# A nanobody against a STAS domain protein from Acuticoccus

The target is a STAS domain-containing protein from Acuticoccus, and the sequence used here may represent a single domain of it.

Target sequence: MSDLTVELETLDDVVVFICNGRVDSNTAKTLQSTVIGRIQEGADHVVMDLANTNYISSAGLRVILMAGKQIKSAGGRFVLCGMQPSVRDVFEVTGFLRLFEICHSREEAVSAAQ

Starting nanobody: QVQLAETGGGLVQPGGARTLSCAASESVTSFLFIGWYRQAPGKPRELVAEIMGSGLTNYGDSLKGRFTISRDNAANTVNLQMNNLAPEDTALYYCNAFRDARGEVNEYWGQGTQVTVSS

Structure prediction before any mutation:
């Protein structure tokens, strides 16, 4: 069963999306509705924690790209953290690594997003 | 300015095959990803297939196995081979791409090409 859960935590002004599971063509819809929906509701300092995500499809990359563009347009900060080697490799070969601010840990990312 | 132009649509018999082609005004390897979406009347646009600059491919769940995406670097096209077509494949097929230009990522859509599968 291919599942993704996205947990929300708010730390001061920073909204943290904790992604658990695989981001494939089906679950990317869940990621999009959760993340983009919250950004449209006003979240503009955002962390996406990928520590529990071992796979990301191009559909998932598209959601992350859109989230980053919307937050940048709003003058906010969008930071990724916790990438496993498999996900980091996808970001590297697609050219996504240079497009985003990336930290090792959630704590570092929250600090960078403030 | 990036231009995406689709060709290859038309009327096709059930069980038939067809190849769609997307011609890009920039090198097809310069896109973060480029591929095909489709939209049937009254339905949301859905992913058919896409290919990244690296050559990695991804397919829509319900379309895997019958459709194949490929990149022709010499012709500067991205092609969608469609086999065993059925009436439910009737849709407007769009080329879609993302390109990073000096740190700014932009999305592009073609005008679409109609594929109609009729008995």

The site is mostly helical. It takes in the target's stretch from Ser58 to Lys72 and a second from Val90 to Leu99, along with adjoining loop residues. Numbering is sequential along each chain and follows no antibody scheme. All structures and binding effects described here are computed predictions, not measurements.

In the starting model, target Arg62 is surrounded by the binder's Phe33 (CDR1), Tyr37 (framework), Glu50 (CDR2), and Asn96, Phe98 and Glu107 (CDR3). CDR2 also meets target Ser58, Val93 and Thr94, while CDR3 reaches Leu65, Met66, Lys69, Arg98 and Leu99. Each design applies script-chosen swaps to the running best, initially the starting nanobody, and is compared with it.

## Design 1: M52A

Shortening the binder's Met52 in CDR2 to alanine has a negative predicted effect. Methionine rests against target Ser58 and Thr94, whereas the alanine variant cannot be placed reliably on the target. A methyl group is probably too short to fill that space. Met52 stays.

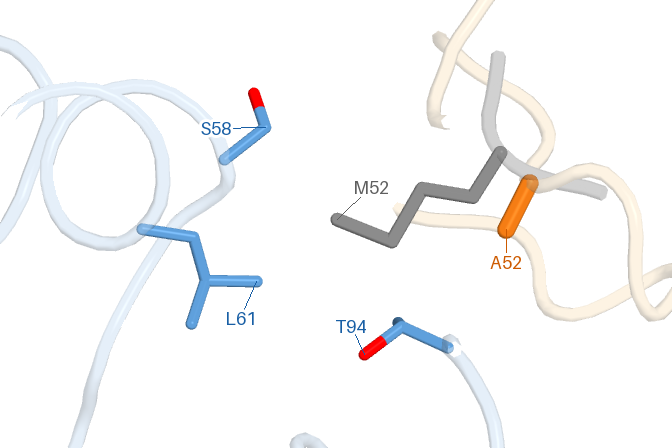
M52A beside target Ser58, Leu61 and Thr94, with the old side chain in gray, the new one in orange and target residues in blue. Here and below, any dashes link polar atoms that lie close in one sampled model; some don't hold up in repeat predictions, and the text doesn't count them.

## Design 2: N96W

Tryptophan replaces the binder's Asn96 at the base of CDR3, and the predicted effect is negative. Asparagine accepts a hydrogen bond from target Arg62. With tryptophan no dependable binding arrangement emerges, perhaps because the indole crowds the side chains gathered around the arginine. The swap is dropped.

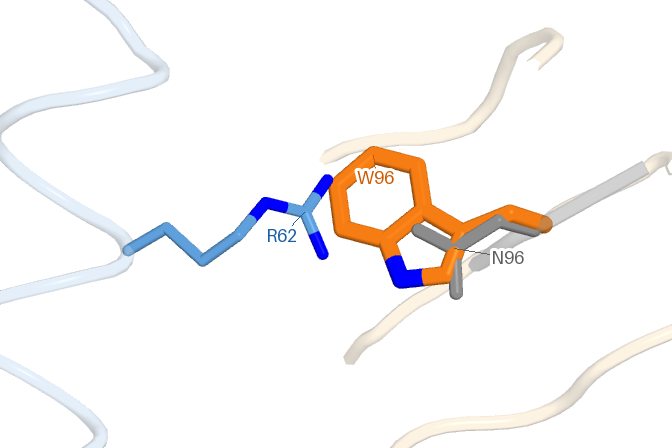
N96W near target Arg62, with the variant overlaid on the earlier design's pose.

## Design 3: N96D + V105E

Placing aspartate at binder position 96 and glutamate at 105, both in CDR3, leaves the prediction essentially unchanged. Asp96 turns the hydrogen bond with target Arg62 into a salt bridge. Glu105 has no lasting partner, where valine lay against target Leu65 and Leu99 and made a backbone hydrogen bond to Lys69.

The binder also shifts. Its Leu56 reaches target Val93 and its Asp100 pairs with Lys69, while its Tyr37 leaves Arg62 and its Met52 leaves Ser58. Gains and losses may cancel, but the swaps cannot be judged separately. Neither is kept.

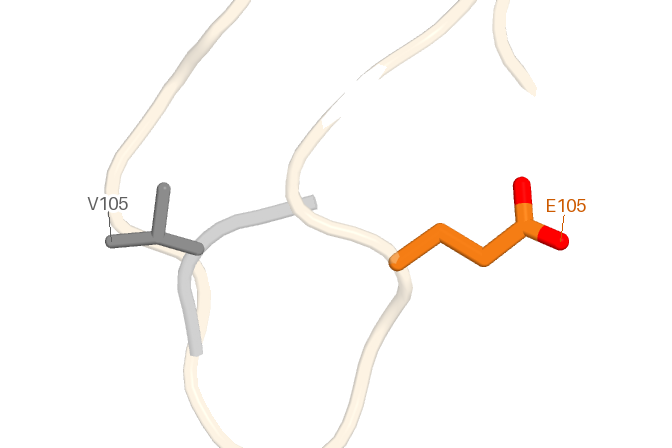
V105E, with the old binder overlaid on the new pose and no target residue near enough to draw.

## Design 4: F98H

Exchanging the binder's Phe98 in CDR3 for histidine gives a positive predicted effect. Phenylalanine touches target Arg62, Leu65 and Met66, and histidine retains only Leu65. Elsewhere, binder Glu50 settles against target Arg62 and binder Met52 against Phe96. Target Ser58 trades its hydrogen bonds with binder Glu50 and Asn58 for a backbone hydrogen bond with Thr57.

A smaller, polar ring may be better suited to a spot flanked by target Arg62 and Lys69, even though it touches less. This design becomes the running best.

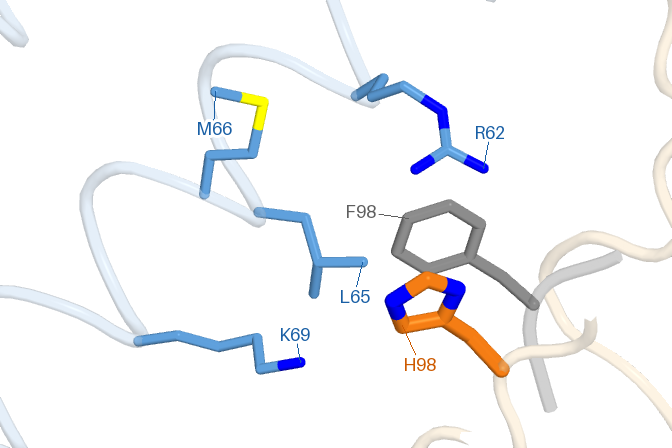
F98H among target Arg62, Leu65, Met66 and Lys69.

## Design 5: N96F

With phenylalanine in place of binder Asn96, the predicted effect is strongly negative. The asparagine now only grazes target Arg62, yet the variant has no trustworthy placement. Taken with N96W and the tolerated design containing Asp96, this suggests room for a small polar group but not an aromatic ring. Asn96 remains.

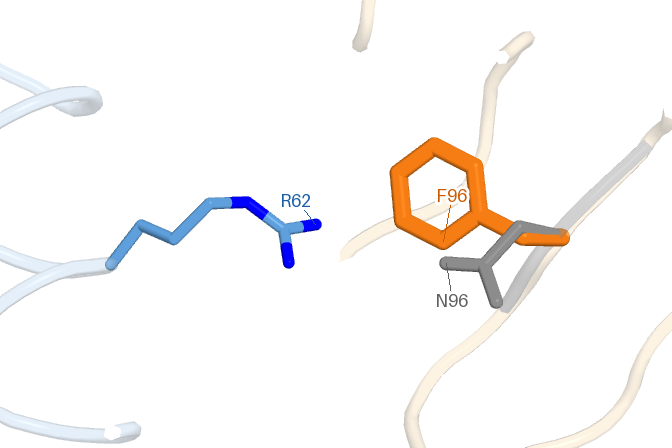
N96F near target Arg62, with the variant superimposed on the earlier design's pose.

## Design 6: S30R + H98Y

Arginine at binder position 30 in CDR1 and tyrosine at 98 together have a negative predicted effect. Position 30 has no persistent target contact before or after. Tyr98 lies against target Arg62 as well as Leu65, but the contacts that binder Glu50, Met52 and Thr57 gained alongside histidine disappear.

That reversal hints that a large aromatic ring at 98 is unfavorable, although Arg30 could also be costly near a site rich in positive charge. The running best keeps Ser30 and His98.

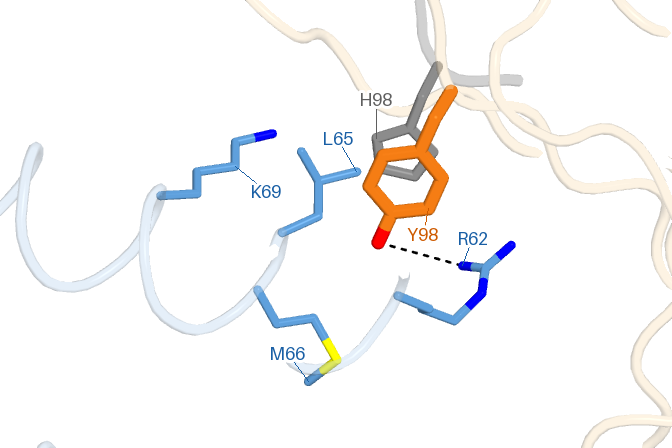
H98Y with target Arg62, Leu65, Met66 and Lys69.

## Design 7: S54R

The binder's Ser54 in CDR2 becomes arginine, with a large negative predicted effect. Serine just brushes target Val93 and Thr94, and the arginine variant yields no convincing complex. A long, charged side chain may be hard to accommodate against this uncharged patch. The swap is discarded.

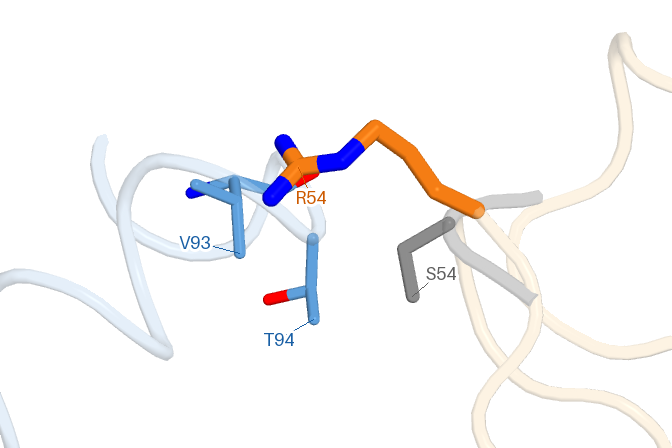
S54R beside target Val93 and Thr94, with the variant placed on the earlier design's pose.

## Design 8: H98E

Glutamate replaces binder His98, and the predicted effect is strongly positive. Where histidine leaned on target Leu65, the carboxylate forms salt bridges with Arg62 and Lys69. These basic residues lie about two helical turns apart, so they face the same way and an acid between them can reach both.

Binder Phe33 loses contact with target Leu61, and target Arg62 loses its hydrogen bond with Tyr37 and its packing with Glu50. The charge pairing apparently outweighs these losses. Glu98 is carried forward in the new running best.

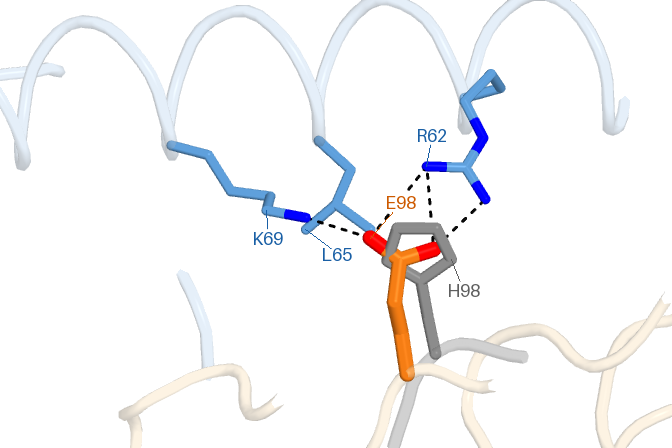
H98E with target Arg62, Leu65 and Lys69.

## Design 9: D100W

Swapping the binder's Asp100 in CDR3 for tryptophan is strongly negative in the prediction. Aspartate forms a salt bridge with target Arg98 and sits against Leu99. The variant cannot be positioned with confidence, and either the lost charge or the added bulk could be responsible. Asp100 is retained.

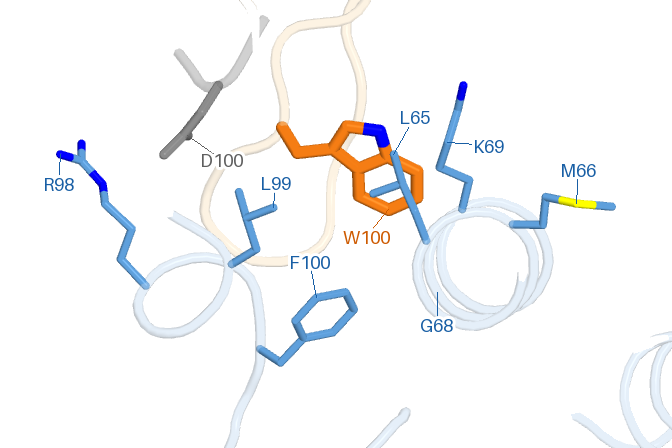
D100W overlaid on the earlier design's pose, amid target residues including Leu65, Lys69, Arg98 and Leu99.

## Design 10: G103S + V105L

Serine at 103 and leucine at 105, both in the binder's CDR3, produce a large negative predicted effect. Glycine only skims target Lys72 and Leu99, while Ser103 makes a backbone hydrogen bond to Lys72. Leu105 gives up valine's contact with target Leu99 for Leu65 and Lys69, and binder Glu107 loses its salt bridge to Lys69.

Leucine may intrude on the lysine's pairing, or the loop may need glycine's flexibility. The design does not distinguish these explanations, and both swaps are dropped.

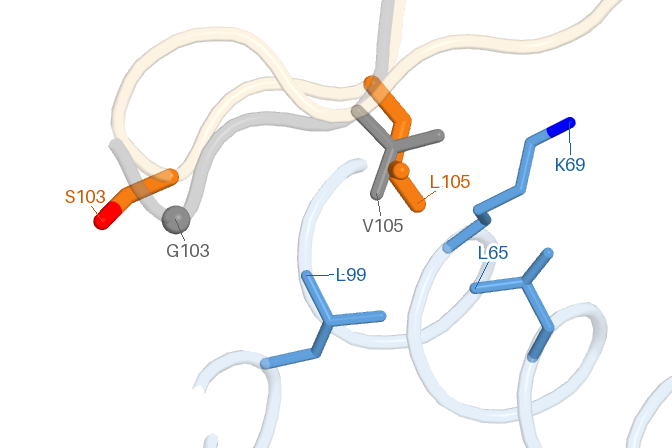
G103S + V105L near target Leu65, Lys69 and Leu99.

## Design 11: L56M + T57D

Methionine at 56 and aspartate at 57, both in the binder's CDR2, produce a positive predicted effect. Met56 keeps leucine's contact with target Ser58 and extends to Ser57. Asp57 preserves threonine's backbone hydrogen bond to target Ser58.

Flexible methionine may follow the surface more closely, and an extra negative charge may suit the basic site, though Asp57 shows no salt bridge. Neither swap can be credited alone, and both join the running best.

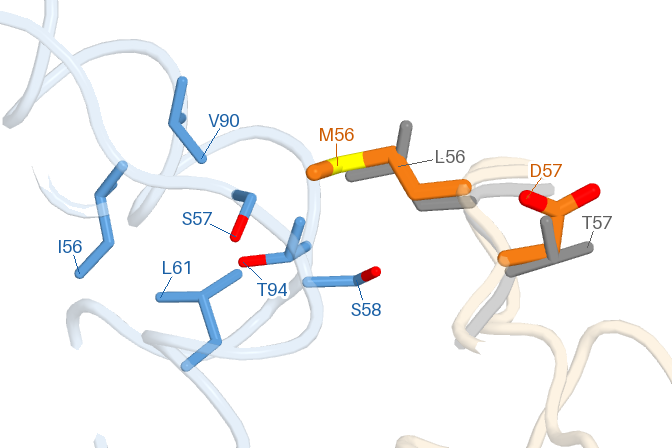
L56M + T57D beside target Ile56, Ser57, Ser58, Leu61, Val90 and Thr94.

## Design 12: V105N

When asparagine replaces binder Val105, the predicted effect is strongly negative. Valine's hydrophobic contact with target Leu99 vanishes, and asparagine finds no stable partner. The salt bridges from binder Asp100 to target Arg98 and from binder Glu104 to target Lys72 also break.

In this setting valine seems to hold CDR3 where its acids can reach the target. Glu105 was tolerated earlier, but with a second swap and a shifted pose. Val105 stays.

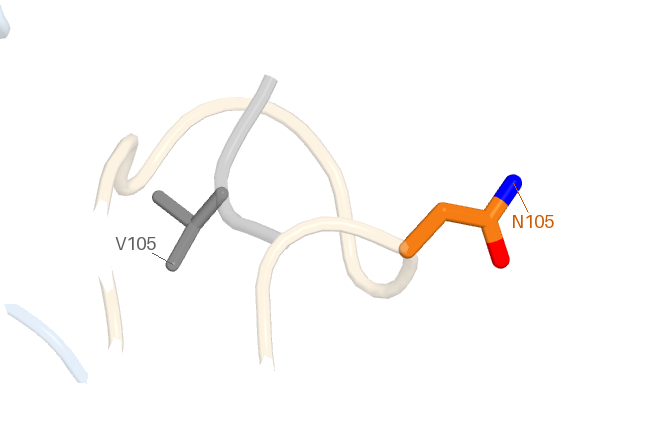
V105N, with the old binder superimposed on the new pose and no target residue within drawing range.

## Design 13: L32Y

Changing the binder's Leu32 in CDR1 to tyrosine has a negative predicted effect. Tyrosine keeps leucine's contacts with target Phe96 and Leu99 and adds Gly95. Binder Gly103 gains a backbone hydrogen bond to target Lys72, and binder Val105 meets Lys69.

However, binder Phe33 parts from target Phe96, and binder Asp100 loses its salt bridge to Arg98. The larger ring plausibly displaces interactions worth more than those it brings. The running best keeps Leu32.

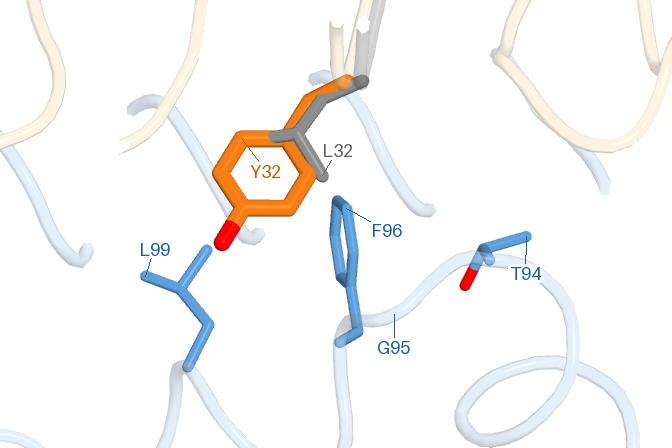
L32Y against target Thr94, Gly95, Phe96 and Leu99.

## Design 14: E104L

Leucine takes the place of binder Glu104 in CDR3, and the predicted effect is about neutral. The salt bridge with target Lys72 gives way to packing against the same residue. Lysine offers a hydrocarbon stem as well as a charged tip, and here the two kinds of contact may be of similar value. The swap is not adopted.

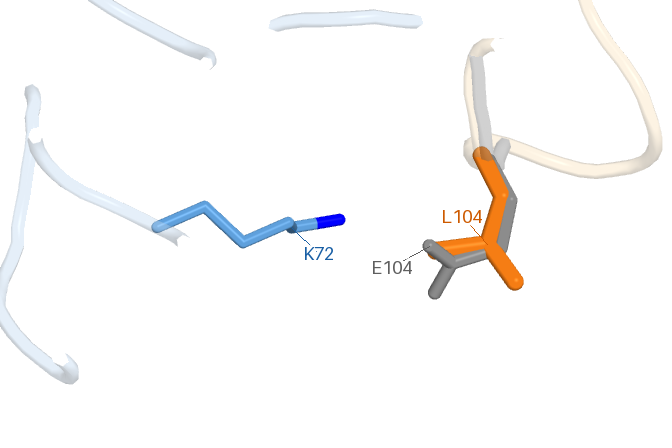
E104L beside target Lys72.

## Design 15: E98Y + V105I

For tyrosine at binder position 98 combined with isoleucine at 105, the prediction is strongly negative. Tyr98 rests on target Leu65 instead of pairing with Arg62 and Lys69. Ile105 moves from target Leu99 to Leu65 and makes a backbone hydrogen bond to Lys69. Binder Leu32 also reaches Leu65, and binder Tyr37 regains its hydrogen bond to Arg62.

The missing carboxylate is a likely cause, though isoleucine may contribute. Neither swap is kept.

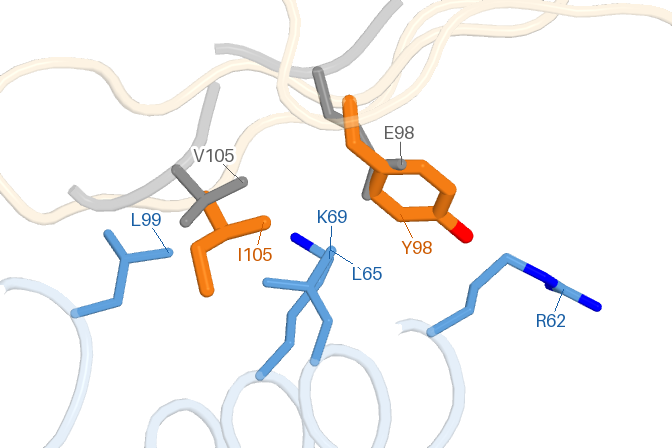
E98Y + V105I among target Arg62, Leu65, Lys69 and Leu99.

## Design 16: E98V

Replacing binder Glu98 with valine has a large negative predicted effect. The salt bridges to target Arg62 and Lys69 are exchanged for contact with Met66. Binder Leu32 moves from target Phe96 to Leu65, binder Ser54 meets Thr94, and binder Asn96 hydrogen-bonds to Arg62.

This single swap supports the inference that nonpolar contact cannot substitute for the charge at 98. Glu98 remains.

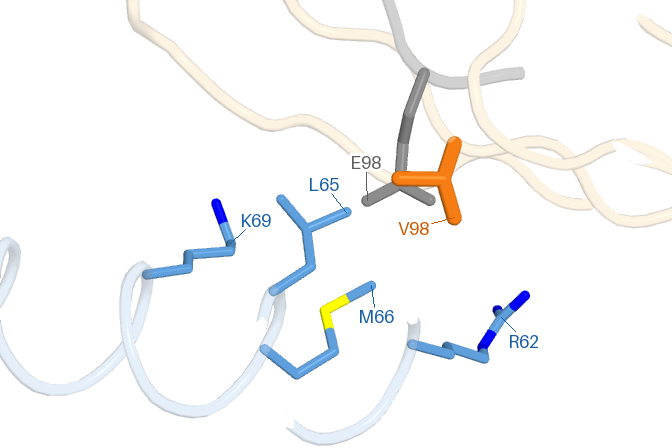
E98V with target Arg62, Leu65, Met66 and Lys69.

## The resulting nanobody

The overall best is design 11, which differs from the start by L56M + T57D + F98E. Their combined predicted effect is strongly positive, and the interface is modelled with confidence.

Final sequence: QVQLAETGGGLVQPGGARTLSCAASESVTSFLFIGWYRQAPGKPRELVAEIMGSGMDNYGDSLKGRFTISRDNAANTVNLQMNNLAPEDTALYYCNAERDARGEVNEYWGQGTQVTVSS

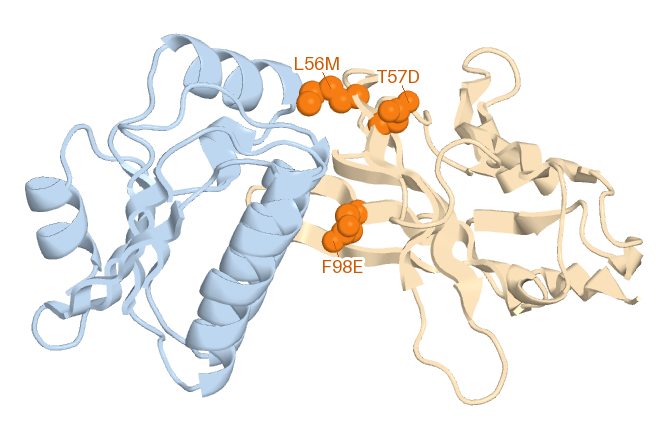
The whole final complex, with the target in pale blue, the binder in pale orange and the side chains that differ from the start as orange spheres.

## What this target wants from a binder

The predictions favor acids placed against the target's basic residues. The clearest case is binder Glu98, between target Arg62 and Lys69, followed by Asp100 at target Arg98. In the final model, binder Glu50, Asp61 and Glu107 also pair with target Arg62, Lys29 and Lys69 respectively, though none of them is varied. Position 104, facing target Lys72, accepts either glutamate or leucine.

They also favor fitted hydrophobic side chains over the patch formed by target Leu61, Leu65, Thr94, Phe96 and Leu99, supplied by binder Leu32, Phe33, Met52 and Val105. Near target Ser57 and Ser58, binder Met56 and Asp57 are favored as a pair.

On the binder, the predictions argue against aromatic bulk at 32, 96 and 100, arginine at 54, alanine at 52, asparagine at 105 and removal of the acid at 98. New contacts tend not to compensate when the salt bridges to target Arg62, Lys69 or Arg98 are lost.